Student: The target is an RNA-binding protein from the Terrabacteria group, possibly just one domain of it, and the binder is a nanobody.

Target sequence: MTSPTPQDVLIGTEGIRLGAFLKFAGVLDSGGDVKEAIIDGYVQVNGEIDRRRGRQLQVGDVVTFEGRSFRVQA

Starting design: QVQLQESGGGLVQAGGSLRLSCAASGRIRWNYAMGWFRQAPGKEREFVAAVGWSLGTTYNADSVKGRFTISRDNAKNTVSLQMNSLKPEDTAVYYCAAQNLRGLYSVDADYWGQGTQVTVSS

Predicted complex (target, then binder):
Amino acid sequence: MTSPTPQDVLIGTEGIRLGAFLKFAGVLDSGGDVKEAIIDGYVQVNGEIDRRRGRQLQVGDVVTFEGRSFRVQA
Amino acid sequence: QVQLQESGGGLVQAGGSLRLSCAASGRIRWNYAMGWFRQAPGKEREFVAAVGWSLGTTYNADSVKGRFTISRDNAKNTVSLQMNSLKPEDTAVYYCAAQNLRGLYSVDADYWGQGTQVTVSS
Repeated sequence: MTSPTPQDVLIGTEGIRLGAFLKFAGVLDSGGDVKEAIIDGYVQVNGEIDRRRGRQLQVGDVVTFEGRSFRVQA
Repeated sequence: QVQLQESGGGLVQAGGSLRLSCAASGRIRWNYAMGWFRQAPGKEREFVAAVGWSLGTTYNADSVKGRFTISRDNAKNTVSLQMNSLKPEDTAVYYCAAQNLRGLYSVDADYWGQGTQVTVSS
């Protein structure tokens, strides 16, 4: 059962890069898996595939992987 | 590379329950889902249910929603399908499969089991 509402992930007000976010949120366990998932197009930011591990995320951005969504929060 | 083996099939009366299990030999990668397809005689193979291997997100075909529950045990490299409120139209060979997440709901899978028969009598 997938949630229709993104799960909030608290990171503070400074933002976070996409690759770091996936690891911090526990979505993927290793930096290698994170890099591969992003580069190979398994990850969306705000509904669009983003292949940049260094994409800067801001509060309110929504990251989606494996049909689950995670929102960057302060 | 990955071999899948189903168990738990059999004959059951309508309204009954069965639990299928599938064991995988080898590592299931984060970008896969494990699950089940079924094929009744004379029909095309259809998706039943799957669970993503990284986050455990479940996916169910509409025809089985509310009646079938898929679950996984990553430590044992297994997935199970609890089938409740079975109907004669659920009769089919059930195949365990491992699919890339990009190919969910399609009939394409990278790995297939040999199948286990489920027969639901009226």

How does the nanobody sit on the target?

Tutor: All structures and binding effects here are predictions, so they may be mistaken. Numbering runs sequentially along each chain, without an antibody scheme.

In CDR1, Arg29 forms a salt bridge with the target's Glu36, while Trp30 lies against target Leu28, Asp33, Glu36, Ala37, Tyr42 and Phe65. CDR2 runs along the target's Glu66, hydrogen bonding through its backbone and resting against Phe65, Arg68 and Phe70. CDR3 meets target Asp40, Tyr42 and Glu66. Each candidate changes the binder and is compared with the reference, the best design so far.

Student: What happens with T58F and N100M together?

Tutor: Predicted affinity decreases sharply. In the reference, Thr58 in CDR2 only grazes the target's Met1, while Asn100 in CDR3 hydrogen bonds to target Tyr42. Methionine lacks that polar amide and phenylalanine adds bulk, but the candidate has no reliable pose, and either change could be responsible.

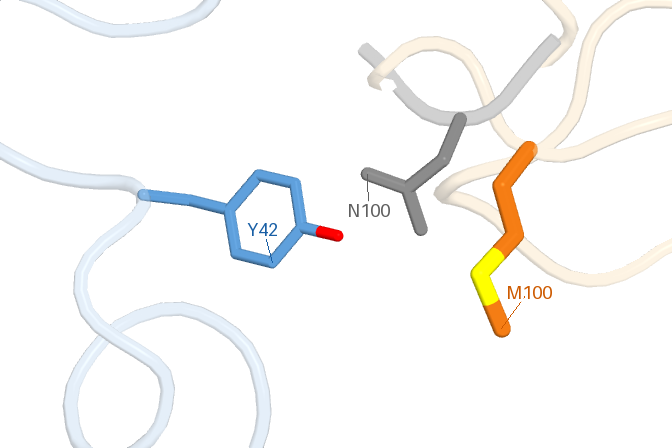
N100M is shown beside target Tyr42, with the old side chain gray, the new one orange and target residues blue. These views use one predicted model apiece and draw its polar contacts as dashes; the text follows the consensus of the predictions, so the two can differ.

Student: What about L55G?

Tutor: It brings a large decrease in predicted affinity. Leu55 in CDR2 nestles against target Val27, Phe65, Glu66, Arg68 and Phe70, and its backbone hydrogen bonds to Glu66 and Arg68. With glycine, no dependable binding arrangement emerges. Removing the side chain probably leaves this largely hydrophobic patch uncovered and may loosen the loop.

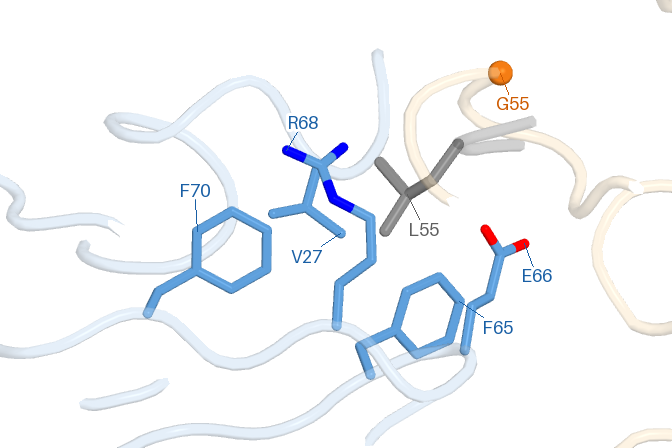
L55G is shown with target Val27, Phe65, Glu66, Arg68 and Phe70.

Student: And G52R with L101M?

Tutor: Predicted affinity decreases greatly. Gly52 in CDR2 just brushes the target's Glu66, and Leu101 in CDR3 rests on target Tyr42 and Glu66. Arginine may need more room than glycine leaves, and methionine is more flexible than leucine. The pose becomes uncertain, and the two effects cannot be separated.

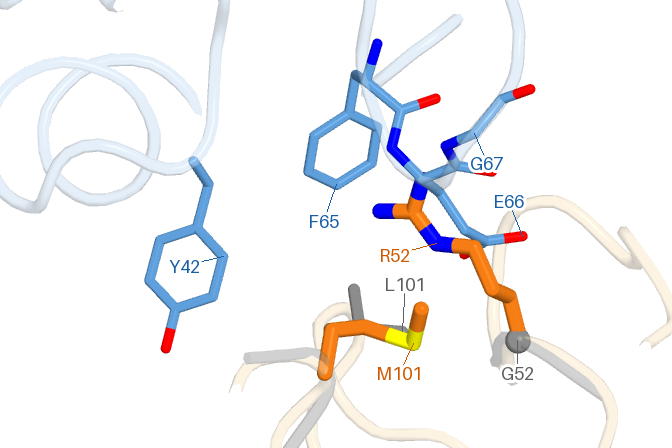
G52R and L101M are overlaid on the reference pose near target Tyr42, Phe65, Glu66 and Gly67.

Student: How does T57N fare?

Tutor: The decrease in predicted affinity is steep. Thr57 in CDR2 hydrogen bonds to both the backbone and side chain of target Glu66, and leans on Glu66 and Arg68. Asparagine is also polar, yet it yields no trustworthy pose. Its longer amide may fit poorly where threonine's compact hydroxyl and methyl sit.

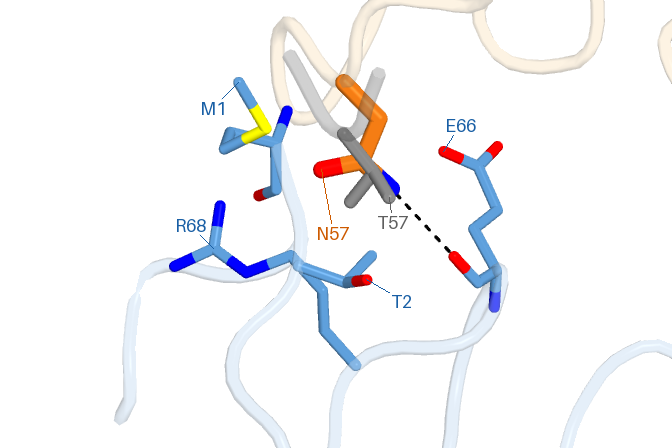
T57N is shown with target Met1, Thr2, Glu66 and Arg68.

Student: What does L101D do?

Tutor: It decreases predicted affinity heavily. Leu101 lays a nonpolar surface against the target's Tyr42 and Glu66, whereas the aspartate version finds no settled placement. A likely reason is that aspartate covers the aromatic ring poorly and brings a negative charge close to the glutamate.

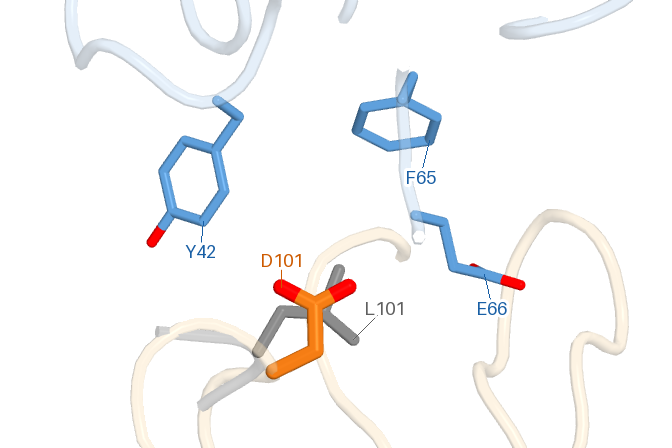
L101D is overlaid on the reference pose near target Tyr42, Phe65 and Glu66.

Student: Suppose we combine L55K and Y59R.

Tutor: Predicted affinity decreases by a wide margin. Lysine puts a charge where Leu55 meets the target's phenylalanines and Arg68. Arginine replaces CDR2's Tyr59, which hydrogen bonds to the backbone of target Glu66. Positive charges might seem attractive near a glutamate, but this pair gives no credible pose, and the cause could be either change.

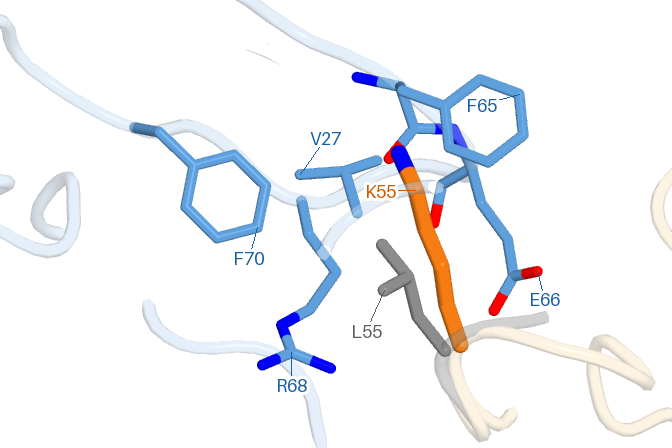
L55K is overlaid on the reference pose near target Val27, Phe65, Glu66, Arg68 and Phe70.

Student: How about L55F with L101F?

Tutor: There is a marked decrease in predicted affinity. Both leucines lie against target aromatic rings, Leu55 against Phe65 and Phe70, and Leu101 against Tyr42. Phenylalanines stay hydrophobic but are larger and flatter. The candidate's placement is unresolved, so crowding at one or both sites is only a possibility.

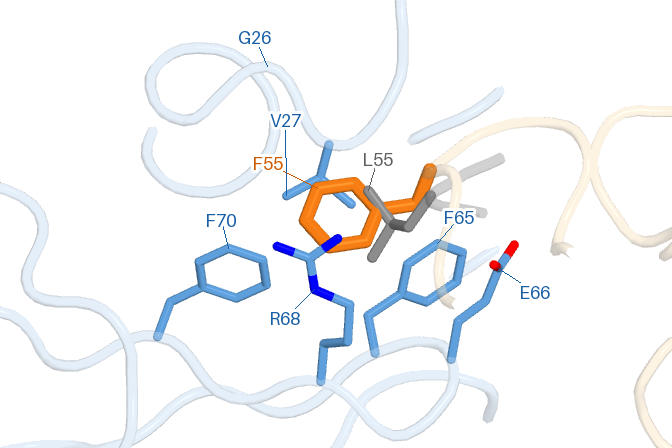
L55F is shown with target Gly26, Val27, Phe65, Glu66, Arg68 and Phe70.

Student: And L55E?

Tutor: Predicted affinity decreases severely. Glutamate could in principle pair with the target's Arg68, but no convincing complex forms in the prediction. Leu55 also touches target Val27, Phe65, Phe70 and the acidic Glu66, surroundings that probably make a negative charge costly.

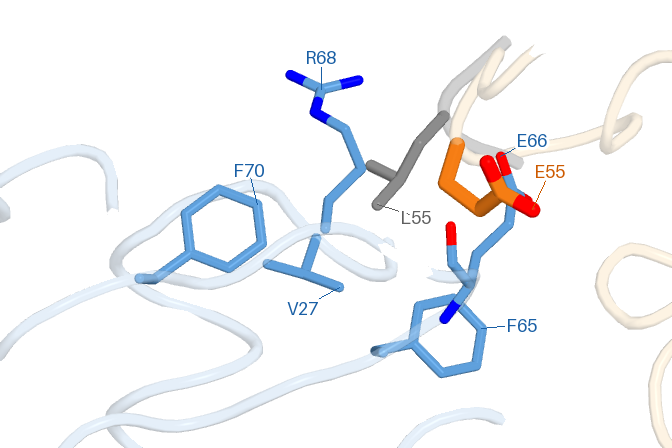
L55E is overlaid on the reference pose near target Val27, Phe65, Glu66, Arg68 and Phe70.

Student: What comes of Y59D and R102T?

Tutor: Together they decrease predicted affinity sharply. Aspartate replaces Tyr59 with a short, acidic side chain near target Glu66. In CDR3, Arg102 hydrogen bonds to the backbone of target Asp40 and rests on Tyr42, though it also lies near the target's like-charged Arg51. Threonine has much less reach. No firm pose remains, and this candidate cannot tell us which change matters.

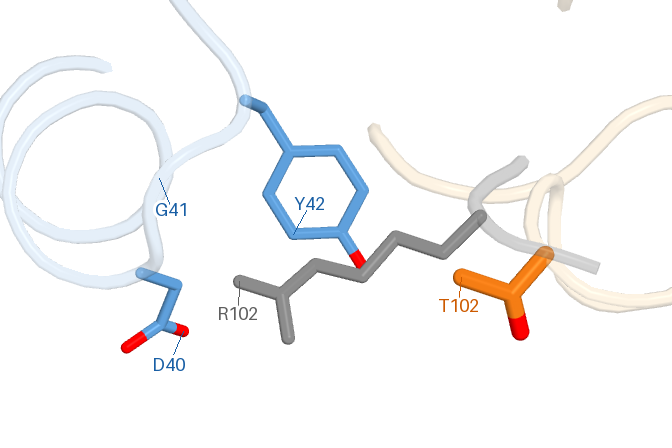
R102T is shown with target Asp40, Gly41 and Tyr42.

Student: What about S54R with L55N?

Tutor: A large decrease in predicted affinity follows. Ser54 in CDR2 hydrogen bonds to the backbone of target Val27, touches Phe65 and uses its own backbone to bond with Glu66. The pair puts a long, charged residue there and makes position 55 polar. Either might disturb the fit, though the pose is too doubtful to show how.

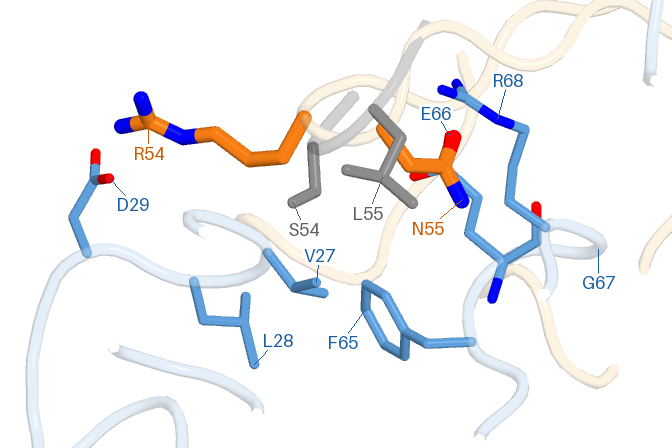
S54R and L55N are overlaid on the reference pose near target Val27, Leu28, Asp29 and Phe65 through Arg68.

Student: How does T57K compare?

Tutor: Predicted affinity decreases steeply. Lysine might offer a salt bridge to target Glu66, but it gives up Thr57's hydroxyl and brings a positive charge near target Arg68. As with asparagine, no reliable pose appears, which suggests that longer side chains suit this spot poorly.

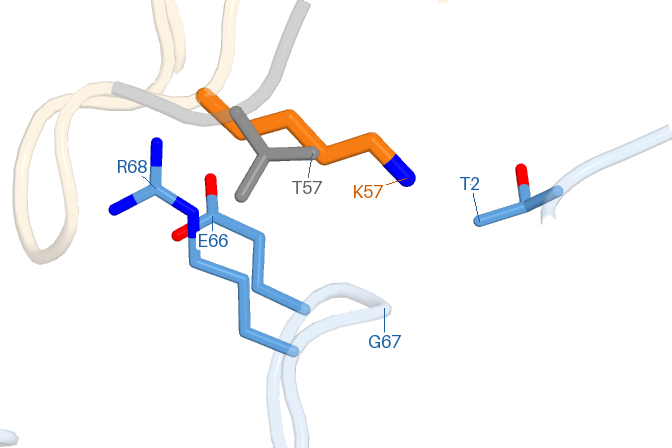
T57K is shown with target Thr2, Glu66, Gly67 and Arg68.

Student: And L55F paired with Q99L?

Tutor: Predicted affinity decreases, by a moderate amount. Phe55 touches the same target residues as leucine and keeps the backbone hydrogen bond to Glu66, but loses the one to Arg68. The binder's Ser54 and Tyr59 also lose their bonds to the target backbone, while its Arg29 gains a salt bridge with target Asp33.

Position 99 in CDR3 makes no lasting target contact with either side chain. The larger ring at 55 may therefore be nudging CDR2 out of alignment, although an indirect effect of Q99L is possible.

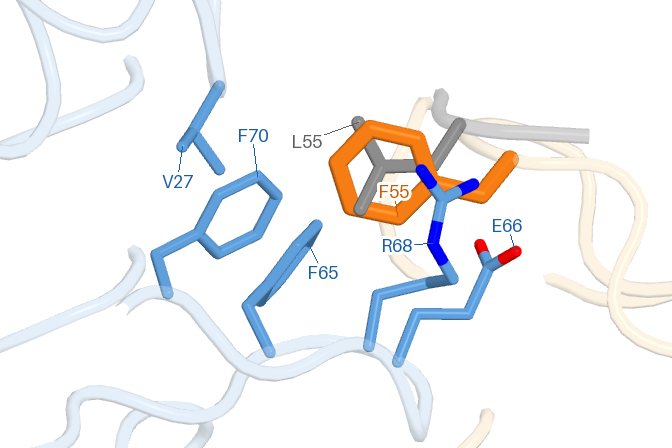
L55F is shown with target Val27, Phe65, Glu66, Arg68 and Phe70.

Student: What does S54T do?

Tutor: Predicted affinity increases, and this candidate becomes the reference. Thr54 keeps serine's contact with target Phe65 and its backbone bond to Glu66. The hydrogen bond to target Val27 disappears, as does Leu55's contact with that valine, while the binder's Trp53 gains a backbone hydrogen bond to Glu66. Threonine's extra methyl and branched shape may settle the loop more snugly along Phe65 and Glu66.

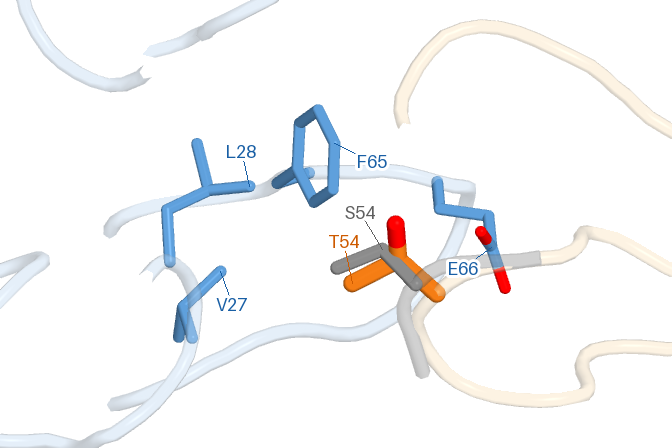
S54T is shown with target Val27, Leu28, Phe65 and Glu66.

Student: With S54T in place, what about R102T?

Tutor: Predicted affinity is essentially unchanged, so Arg102 stays. Threonine still rests on target Tyr42. It loses the hydrogen bond to Asp40's backbone but also removes the positive charge near target Arg51, and these effects may cancel. That casts suspicion on Y59D in the earlier pair, although the reference was different then.

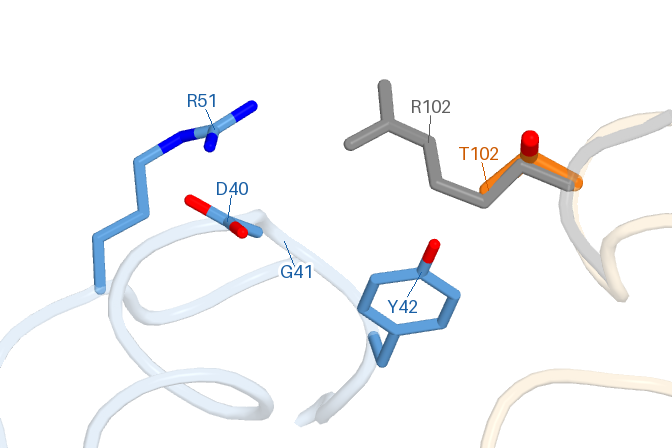
R102T is shown with target Asp40, Gly41, Tyr42 and Arg51.

Student: And N31Y?

Tutor: Predicted affinity holds about level, and the change is not kept. Asn31 in CDR1 both hydrogen bonds to target Tyr42 and lies against it. Tyrosine retains only the packing. Its broader surface may compensate for the bond, or the bond may contribute little.

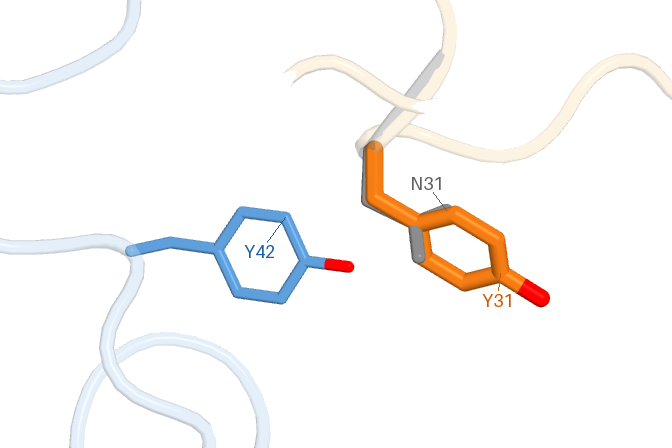
N31Y is shown with target Tyr42.

Student: How does L55G fare on this reference?

Tutor: Predicted affinity again decreases greatly. Leu55 no longer reaches target Val27 here, but it still covers Phe65, Glu66, Arg68 and Phe70, and glycine leaves the pose undetermined. Thr54 apparently cannot make up for the missing leucine.

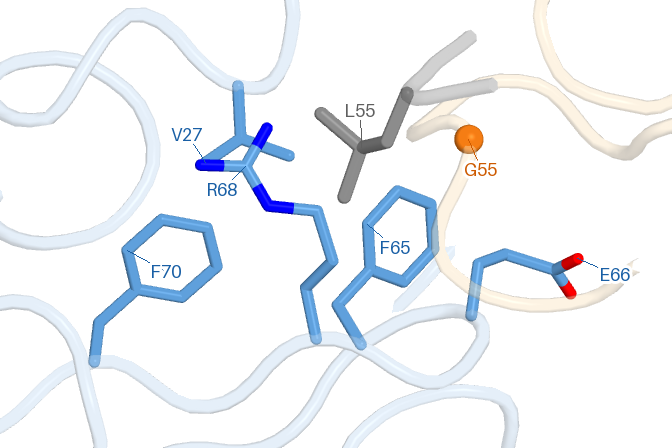
L55G is shown with target Val27, Phe65, Glu66, Arg68 and Phe70.

Student: What happens with T57G?

Tutor: It decreases predicted affinity moderately. Gly57 keeps a backbone hydrogen bond to target Glu66, but threonine's other bonds and its packing against that residue are gone. Unlike asparagine and lysine on the earlier reference, glycine preserves a pose. This suggests that threonine's side chain adds useful contacts in a space that accepts a smaller residue more readily than a longer one.

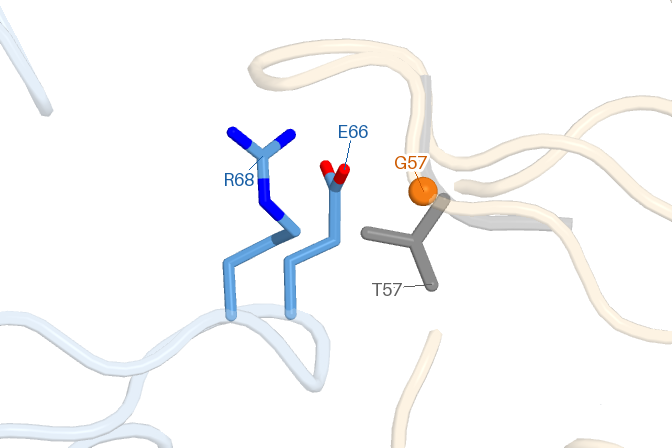
T57G is shown with target Glu66 and Arg68.

Student: What about Y59W with N100D?

Tutor: The pair increases predicted affinity and becomes the reference. Trp59 lies against target Glu66, replacing tyrosine's hydrogen bond to its backbone. Asp100 hydrogen bonds to and touches target Tyr42, just as Asn100 does in the Thr54 design, and the binder's Leu101 now also reaches target Phe65. The broad indole may improve packing, and a carboxylate may accept tyrosine's hydrogen bond more strongly, but neither change appears alone, so they share the credit.

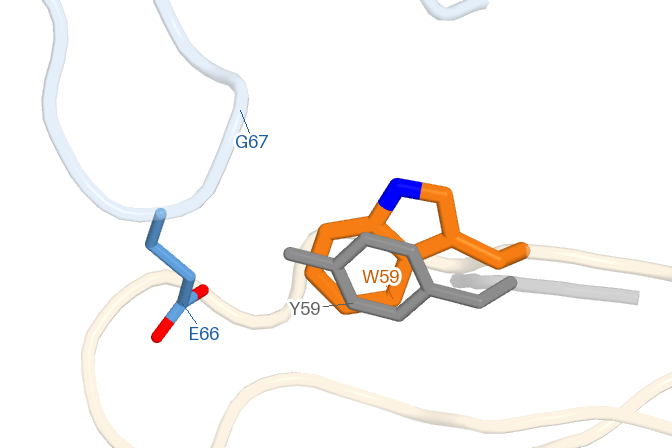
Y59W is shown with target Glu66 and Gly67.

Student: Which design comes out best overall?

Tutor: The one carrying S54T, Y59W and N100D. Its predicted affinity is far above that of the starting design, and its modelled interface is well defined.

Final design: QVQLQESGGGLVQAGGSLRLSCAASGRIRWNYAMGWFRQAPGKEREFVAAVGWTLGTTWNADSVKGRFTISRDNAKNTVSLQMNSLKPEDTAVYYCAAQDLRGLYSVDADYWGQGTQVTVSS

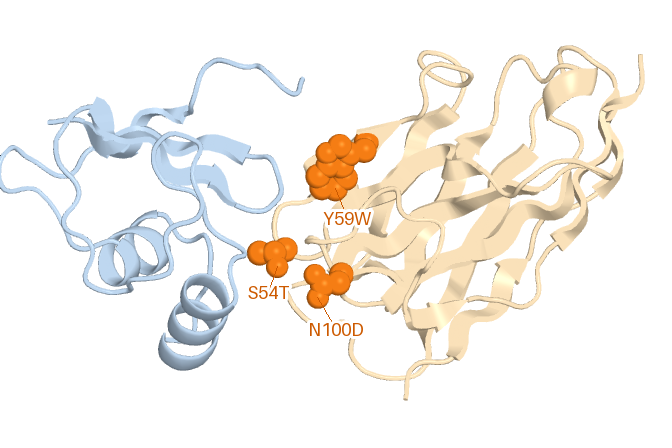
The final complex has the target in pale blue, the binder in pale orange and the side chains that differ from the start as orange spheres.

Student: So what does this target want from a binder?

Tutor: The predictions favor a CDR2 that follows the target's Glu66 closely, with backbone hydrogen bonds from binder positions 53 through 57. They prefer threonine to serine at 54 against target Phe65, leucine at 55 against Phe65, Arg68 and Phe70, and threonine's compact hydroxyl at 57 beside Glu66.

Around target Tyr42, they favor nonpolar leucine at 101 and, in combination with tryptophan at 59, a short hydrogen bond acceptor, aspartate, at 100. Binder positions 31 and 102 look more forgiving, since tyrosine and threonine, respectively, keep the packing on that ring at no evident cost. The binder's Arg29 and Trp30 hold the target helix around Glu36 in both the starting and final designs, though no candidate tests them.

The predictions argue against glycine or glutamate at 55, asparagine, lysine or glycine at 57, and aspartate at 101. Lysine, asparagine and phenylalanine at 55 also fare poorly, though only in paired changes. On this surface, close fit and aligned backbones appear to count for more than adding a charge to match a nearby target residue.